Fitting an antibody to the strands and loops of a YbjN domain

The site on this YbjN domain-containing protein from Actinomycetes posed a mixed chemical problem. Its strands and loops set greasy side chains beside glutamates, histidines and a lysine, so a binder had to cover hydrophobic surface without stranding polar groups. Everything said here about structures and binding comes from computational prediction, not measurement.

The target sequence: MTEPLCATLIERYLCTRGRRYFRGQHDGEFFFVTDAHPQRLHVHLEISPAHPEVFAIRVAPACFFPAGDRALLARFADRWNTQRRGVTAIVHNSSDPQRIGVTAYKSQWIAGPVDFSEFAVFVDRAIGASIELFGELNRVAELPQTPPLMRDAG

The starting antibody Fv: VH: QVQLVQSGAEVKKPGSSVKVSCKASGGTLRNSVVSWVRQAPGQGLEWMGRIVFISGTTNYAQKFQGRVTITADKSTSTAYMELSSLRSEDTAVYYCARIPMIGDPPFPPFGFDVWGQGTAVTVSS VL: DIQMTQSPSSLSASVGDRVTITCRASQSININLSWYQQKPGKAPKLLIYAAEYLESGVPSRFSGSGSGTDFTLTITSLQPEDFATYYCQQDYYLPLTFGQGTKVEIK

Computed backbone of the complex, before any changes:
């Protein structure tokens, strides 16, 4: 059984997984936090508002890394991405030039109706791969020694 | 590489319609989102609307809603933009531009990587 | 609609100069910002996408930065072929919107 890609589809997924979630800046985005080991990860599910045929999943830890770690993080991301393990590791700037982030990214072109079970598997697999990514990152890069800044809730 | 080739310049009277074509050369538009962007003489760029080529889904800027129709012909890899009820302020160069949908959607987000050469449309009485 | 405001509207510079152009969005567009170069009588050419990523074939003297609402295009050593009009463009919300342009002229 198929249905259109829409905010209701994402909410149904979140409800069937028992996720406590919140909405973002626009109708097509949702955030929740995993209690994944070894660390909590923030998950962003988004139907792109300018490109509604695009569904994207972004997973990141709550903290940023010192900009001095860029070379280490870039080498990790390159190694991970070469293995093609279901999500792409992205090293990116933050609003603070002293800090950089790492995001696990997965997206899908969705040009027509989707099967809910296939959609749910797609999201579950991306989250699972992201947990592996950050588990491996944590083993090769130590967490920042200073307390991380908390991201504003909104 | 893929090039977008647009139809030639047109001179139109107020109240008439114009239909501009945008054809892929050296590739296909099948896996693309095509936008139409116009530029009045001495002015900046104005987005008019877009079409997802494979599904035919369109979105239009509200300013043009009801006057613009964007269509796609998959068999010829050609996009069309038709603007009706022309006025003198519609005098502009009309561009098509595309975003490729090959593979997974990219991160980081998109830019228009290929543009047509532009089609000058002059509306005068 | 998201308004994109560029500064300056025009500037004069010499070959070898460092040029900085800013672009401000009326609300957050995350990193969904592109920069284009346009020469008279030509179609725009993509320089930068997603705020900071250089399009293939674009010289490394071009760079972009920013996120949220404030974005910058920098040319570190202006060349004769860089005299043109530059546009920012957001692609986070429909309708897609462009800044008004910055004309870079020879001094």
């Amino acid at each position: 059984m198929t249905e259109p890609l829409c905010a209701t589809l994402i909410e149904r997924y979140l409800c069937t997984r028992g996720r406590r979630y919140f909405r973002g800046q626009h109708d097509g985005e949702f955030f929740f936090v995993t209690d994944a080991h070894p660390q909590r990860l923030h998950v962003h599910l988004e139907i792109s508002p300018a490109h509604p045929e695009v569904f994207a999943i972004r997973v990141a830890p709550a903290c940023f890394f010192p900009a001095g770690d860029r070379a280490l993080l870039a080498r990790f991301a390159d190694r991970w991405n070469t293995q093609r393990r279901g999500v792409t590791a992205i090293v990116h700037n933050s609003s603070d030039p002293q800090r950089i982030g790492v995001t696990a990214y997965k997206s899908q072109w969705i040009a027509g109706p989707v099967d809910f079970s296939e959609f749910a598997v797609f999201v579950d697999r991306a989250i699972g791969a992201s947990i592996e990514l950050f588990g491996e990152l944590n083993r090769v890069a130590e967490l920042p020694q200073t307390p991380p800044l908390m991201r504003d809730a909104g | 590489q893929v090039q977008l080739v647009q139809s030639g310049a047109e001179v139109k009277k107020p109240g008439s319609s114009v239909k501009v074509s945008c054809k892929a050369s050296g590739g296909t538009l099948r896996n693309s989102v095509v936008s139409w962007v116009r530029q009045a003489p001495g002015q900046g760029l104005e987005w008019m609307g877009r079409i997802v080529f494979i599904s035919g889904t369109t979105n239009y800027a509200q300013k043009f809603q009801g006057r613009v129709t964007i269509t796609a012909d998959k068999s010829t890899s050609t996009a069309y933009m038709e603007l009706s009820s022309l006025r003198s302020e519609d005098t502009a160069v009309y561009y098509c531009a595309r975003i490729p949908m090959i593979g997974d959607p990219p991160f980081p987000p998109f830019g228009f990587d290929v543009w047509g050469q532009g089609t000058a449309v002059t509306v005068s009485s | 609609d998201i308004q994109m405001t560029q500064s300056p509207s025009s500037l004069s510079a010499s070959v070898g100069d460092r040029v900085t152009i800013t672009c401000r969005a009326s609300q957050s567009i995350n990193i969904n910002l592109s920069w284009y170069q346009q020469k008279p009588g030509k179609a725009p050419k993509l320089l930068i996408y997603a705020a900071e990523y250089l399009e293939s074939g674009v010289p490394s003297r071009f760079s972009g930065s920013g996120s949220g609402t404030d974005f910058t295009l920098t040319i570190t050593s202006l060349q004769p072929e860089d005299f043109a009009t530059y546009y920012c463009q957001q692609d986070y919300y429909l309708p897609l919107t462009f800044g008004q342009g910055t004309k870079v002229e020879i001094k």

Positions are counted sequentially along each chain, without an antibody numbering scheme. Each trial mutated the best design so far, called the parent.

The first trial changed heavy-chain V to I at position 52, in CDR-H2, where the valine rested against target E53. Predicted binding was severely impaired. The isoleucine still lay against E53, so the contacts did not explain the drop.

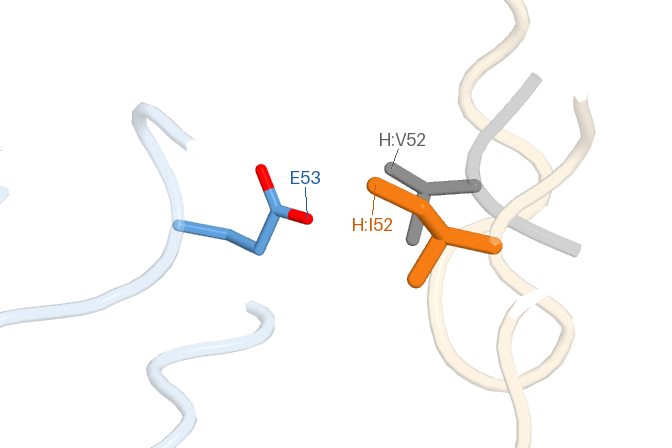
Heavy-chain V to I at position 52 beside target E53, with the old side chain gray, the new one orange and the target blue. In every panel, a dashed line is a polar contact in that particular model; some don't hold up in repeat predictions, and the text doesn't count them.

The second trial combined heavy-chain R to N at position 50, G to L at 103 and F to L at 107 with light-chain L to Y at 96. R50 had formed a salt bridge with target E53, and F107 had covered target I90 and Y105. G103 and L96 had only grazed target W109 and A50, respectively. By the model's reckoning, this variant was a much weaker binder than the parent. It had no reliable placement, perhaps because a charge pair and an aromatic contact went together.

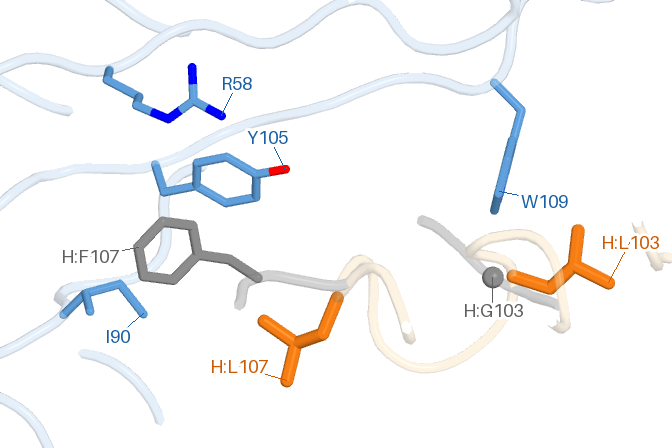
Heavy-chain F to L at 107 and G to L at 103, overlaid on the parent's pose near target I90, Y105 and W109.

Next came heavy-chain D to W at position 104, with light-chain Y to L at 53 and Y to M at 92. D104 had paired with target K106, while Y53 brushed target I90 and V91. Y92, in CDR-L3, had touched target H26 and P49 and hydrogen-bonded to E46 and the A50 backbone. We would expect binding far weaker than the parent's. The model found no convincing complex. Tryptophan cannot replace a negative charge, nor methionine a hydroxyl, and either loss could have mattered.

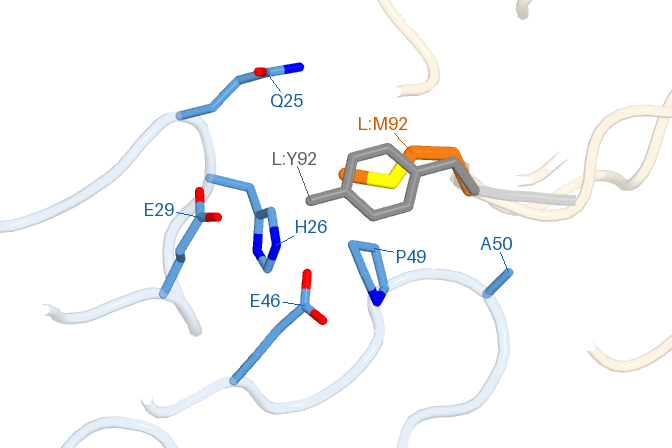
Light-chain Y to M at 92 among target H26, E46, P49 and A50.

The fourth trial made heavy-chain V to I at position 52, G to H at 103 and F to Y at 110, plus light-chain L to F at 94. V52 had met target E53, G103 had skimmed W109, F110 had lain on H51 and V54, and L94 on A50. This variant probably bound better, according to the prediction, and became the parent.

Light-chain F94 now reached target P52 as well as A50, and aromatic rings often sit well against proline. Heavy-chain I52 stayed on target E53, but H103 and Y110 had no stable contacts, and the D104 salt bridge disappeared. The wider reach of F94 may have helped, though no mutation could be credited alone. Notably, I52 was carried forward here despite faring badly by itself.

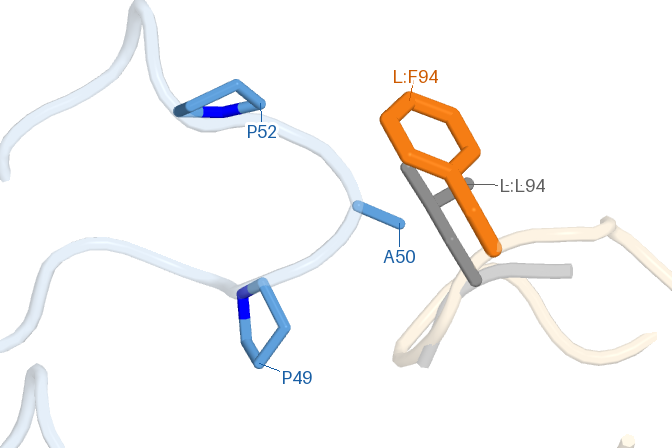
Light-chain L to F at 94 beside target P49, A50 and P52.

The fifth trial changed heavy-chain F to N at position 107 and P to D at 108, and light-chain E to I at 52 and Y to R at 53. F107 and Y53 had shared target I90, while F107 and P108 shared target Y105, with P108 also on S107. E52 had lain against target H92 and N93, hydrogen-bonding to the latter's backbone. The sequence was predicted to bind much more loosely, and its position was uncertain. Polar replacements plausibly suited the greasy patch poorly, and isoleucine could not supply the side-chain hydrogen bond.

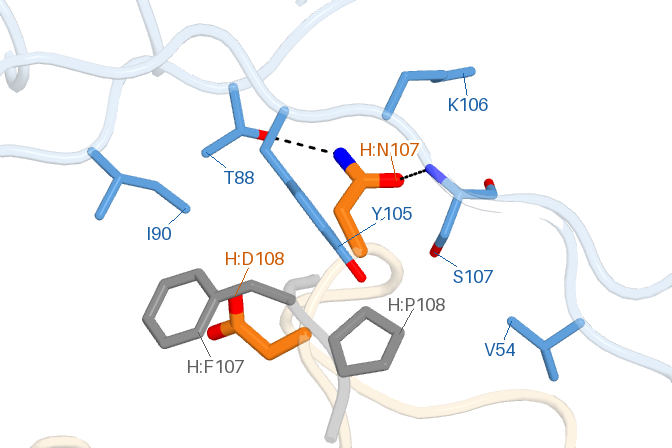
Heavy-chain F to N at 107 and P to D at 108 near target I90, Y105 and S107.

Another trial joined heavy-chain I to Q at position 99 with light-chain Y to M at 92, Y to F at 93 and L to V at 96. I99 and L96 had lightly touched target H51 and A50, respectively. Both tyrosines had rested on target P49, with Y92 also hydrogen-bonding to H26, E46 and A50. According to the structural model, these mutations sharply decreased binding. No dependable pose emerged. Losing the Y92 hydroxyl was one candidate cause among several.

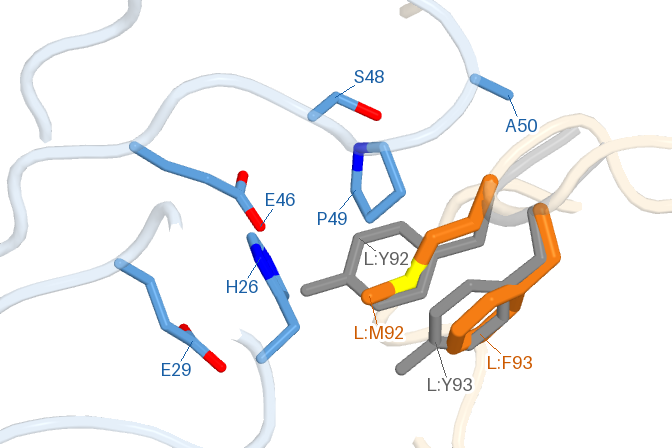
Light-chain Y to M at 92 and Y to F at 93, overlaid on the parent's pose by target H26, E46 and P49.

The seventh trial took heavy-chain M to G at position 101 and P to F at 106, with light-chain F to S at 94. M101 had leaned on target W109, P106 had grazed T88, Y105 and S107, and F94 had covered A50 and P52. Modelled binding was greatly impaired, with no trustworthy arrangement of the partners. Two hydrophobic contacts were probably lost, and replacing the proline may have reshaped CDR-H3.

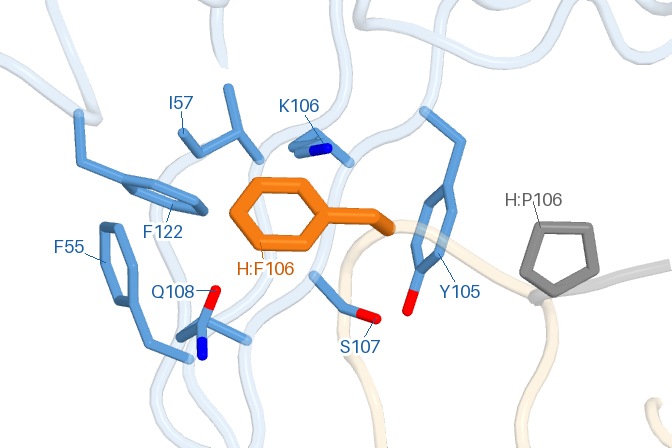
Heavy-chain P to F at 106, overlaid on the parent's pose near target Y105, K106 and S107.

Then came heavy-chain I to T at position 99, with light-chain Y to Q at 53 and L to F at 96. Y53 had packed against target I90, whereas I99 only skimmed target H51 and L96 target A50. The model rated this a far weaker binder than the parent and could not place it confidently. Glutamine may have been a poor partner for I90, or the other mutations may have disturbed packing between the antibody's loops.

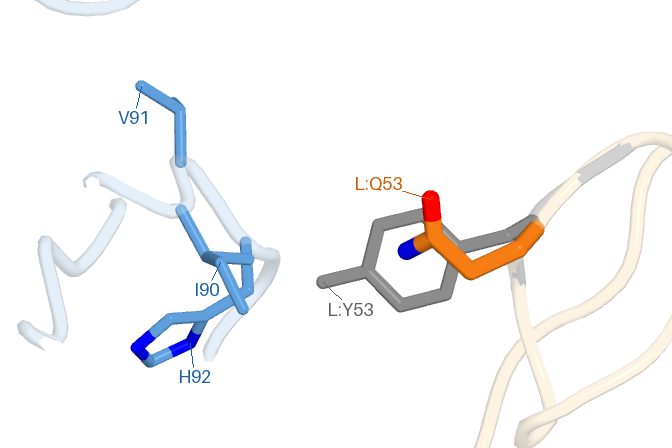
Light-chain Y to Q at 53, overlaid on the parent's pose beside target I90, V91 and H92.

The ninth trial combined heavy-chain M to G at position 101, P to F at 106 and G to P at 111 with light-chain D to F at 91. M101 had touched target W109, P106 had brushed the strands, and G111 had no lasting contact. D91 had hydrogen-bonded to target H51. We would expect much weaker binding than the parent's. The pose was again unresolved. Moving glycines and prolines could have distorted CDR-H3, while phenylalanine lacked the carboxylate offered to H51.

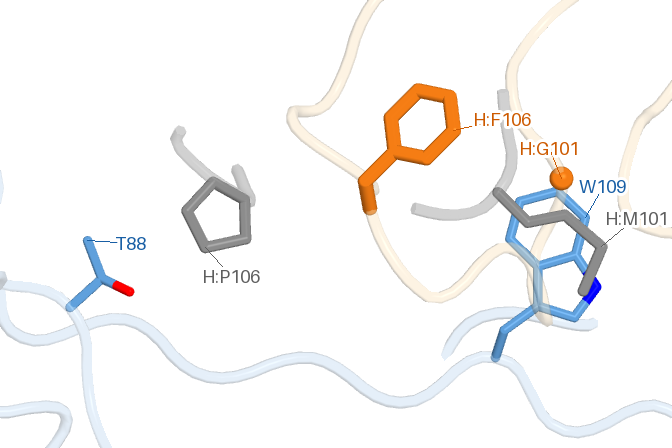
Heavy-chain P to F at 106 and M to G at 101, overlaid on the parent's pose near target T88 and W109.

The tenth trial changed only light-chain Y to F at position 53, the CDR-L2 ring against target I90. On the model's evidence this probably bound better, and it became the parent. The phenylalanine kept the I90 contact. A hydroxyl is costly to shield from water without a partner, so the bare ring likely suited this hydrophobic spot better.

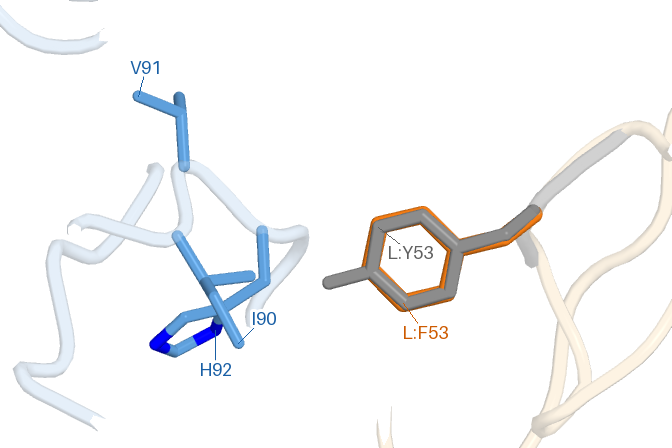
Light-chain Y to F at 53 beside target I90, V91 and H92.

Next was light-chain Y to I at position 93, where the tyrosine had rested on target P49. This sequence was predicted to bind far more loosely, with no settled pose. A branched side chain perhaps could not replace a flat ring against proline, although the phenylalanine variant had also fared badly amid other mutations.

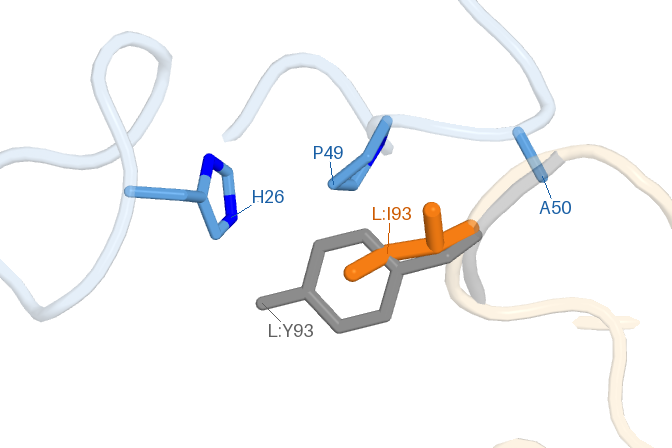
Light-chain Y to I at 93, overlaid on the parent's pose near target H26, P49 and A50.

The twelfth trial changed heavy-chain R to Q at position 50, the salt-bridge partner of target E53. According to the structural model, this greatly decreased binding and left the placement in doubt. Glutamine, like the earlier asparagine, is neutral and shorter, suggesting that E53 needed arginine's charge and reach.

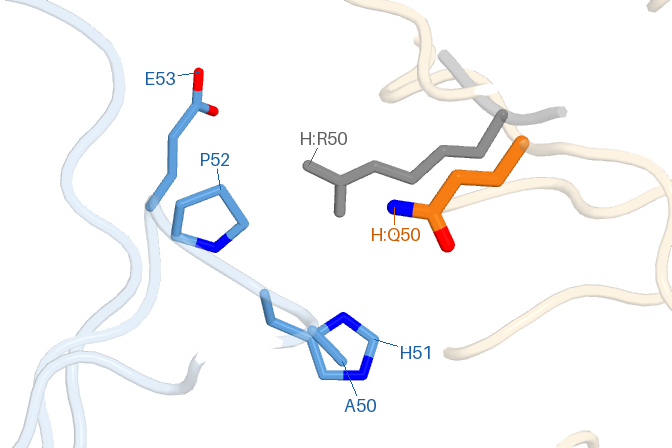
Heavy-chain R to Q at 50 near target H51, P52 and E53.

Another trial changed light-chain Y to L at position 92, which had hydrogen-bonded to target H26, E46 and A50 and packed on P49. Predicted binding was heavily impaired. The antibody adopted a different pose, with L92 against target R70 and V91 and backbone hydrogen bonds to R70 and N93. Like methionine, leucine lacks both ring and hydroxyl, which probably helped anchor the original pose.

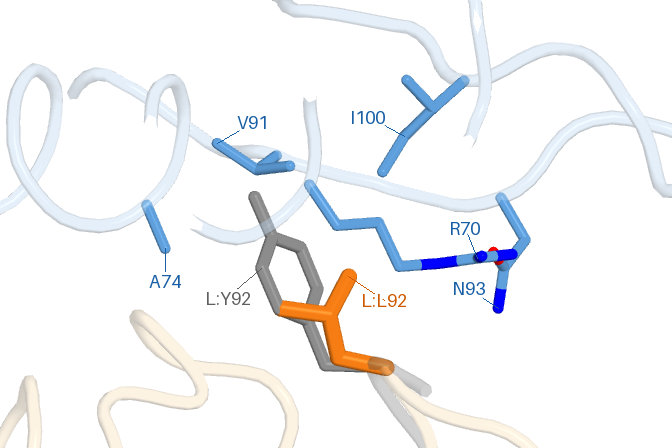
Light-chain Y to L at 92, with the parent overlaid on the new pose near target R70, V91 and N93.

The fourteenth trial made heavy-chain F to P at position 53, I to P at 102 and P to G at 109. None of the old residues had touched the target consistently. By the model's reckoning, the variant was a stronger binder than the parent, and it was kept. P102 just reached target W109, while P53 and G109 made no stable contact. Elsewhere, heavy-chain I52 gained contact with target W109, M101 with V54, and P105 with S107. The mutations may have acted through loop shape, though their separate roles were unknown.

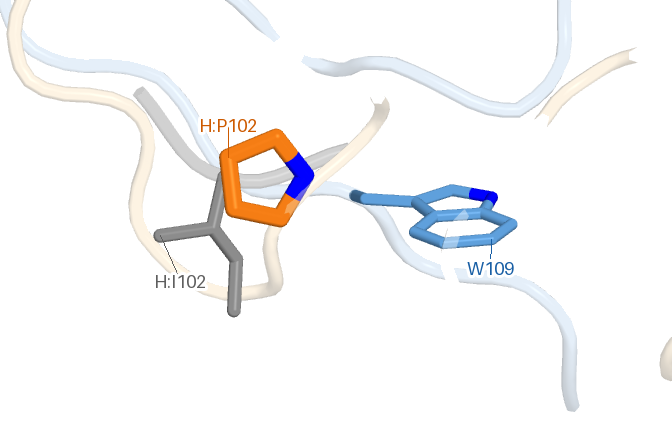
Heavy-chain I to P at 102 beside target W109.

That variant was the best overall, predicted to bind far better than the start, with a confidently modelled interface. It carried heavy-chain I52, P53, P102, H103, G109 and Y110, and light-chain F53 and F94.

Its sequence: VH: QVQLVQSGAEVKKPGSSVKVSCKASGGTLRNSVVSWVRQAPGQGLEWMGRIIPISGTTNYAQKFQGRVTITADKSTSTAYMELSSLRSEDTAVYYCARIPMPHDPPFPGYGFDVWGQGTAVTVSS VL: DIQMTQSPSSLSASVGDRVTITCRASQSININLSWYQQKPGKAPKLLIYAAEFLESGVPSRFSGSGSGTDFTLTITSLQPEDFATYYCQQDYYFPLTFGQGTKVEIK

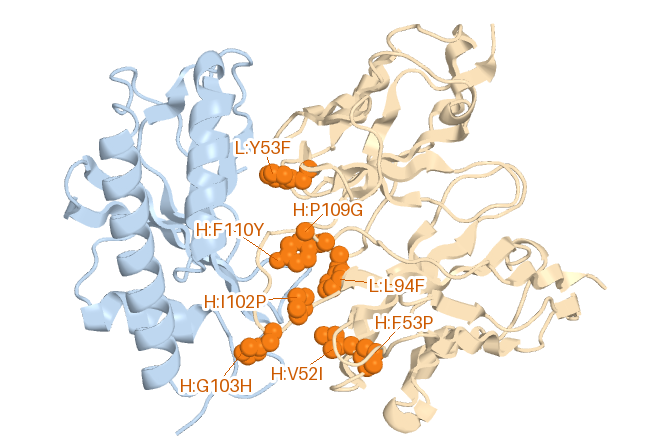
The final complex, with the target pale blue, the binder pale orange and side chains that differ from the start as orange spheres.

The predictions favored a few well-placed polar partners. Single mutations supported heavy-chain R50 against target E53, and light-chain Y92 against target H26 and E46. The final model also paired light-chain D91 with target H51, light-chain E52 with the target N93 backbone, and heavy-chain D104 once more with target K106, though none was tested alone.

Around these, the predictions favored hydrophobic cover: light-chain Y93 and F94 over target P49, A50 and P52, light-chain F53 and heavy-chain F107 and P108 on target I90, and heavy-chain I52 and M101 on target W109. They argued against neutralizing heavy-chain R50, swapping the light-chain 92 and 93 rings for aliphatic side chains and, less certainly, placing polar groups against target I90.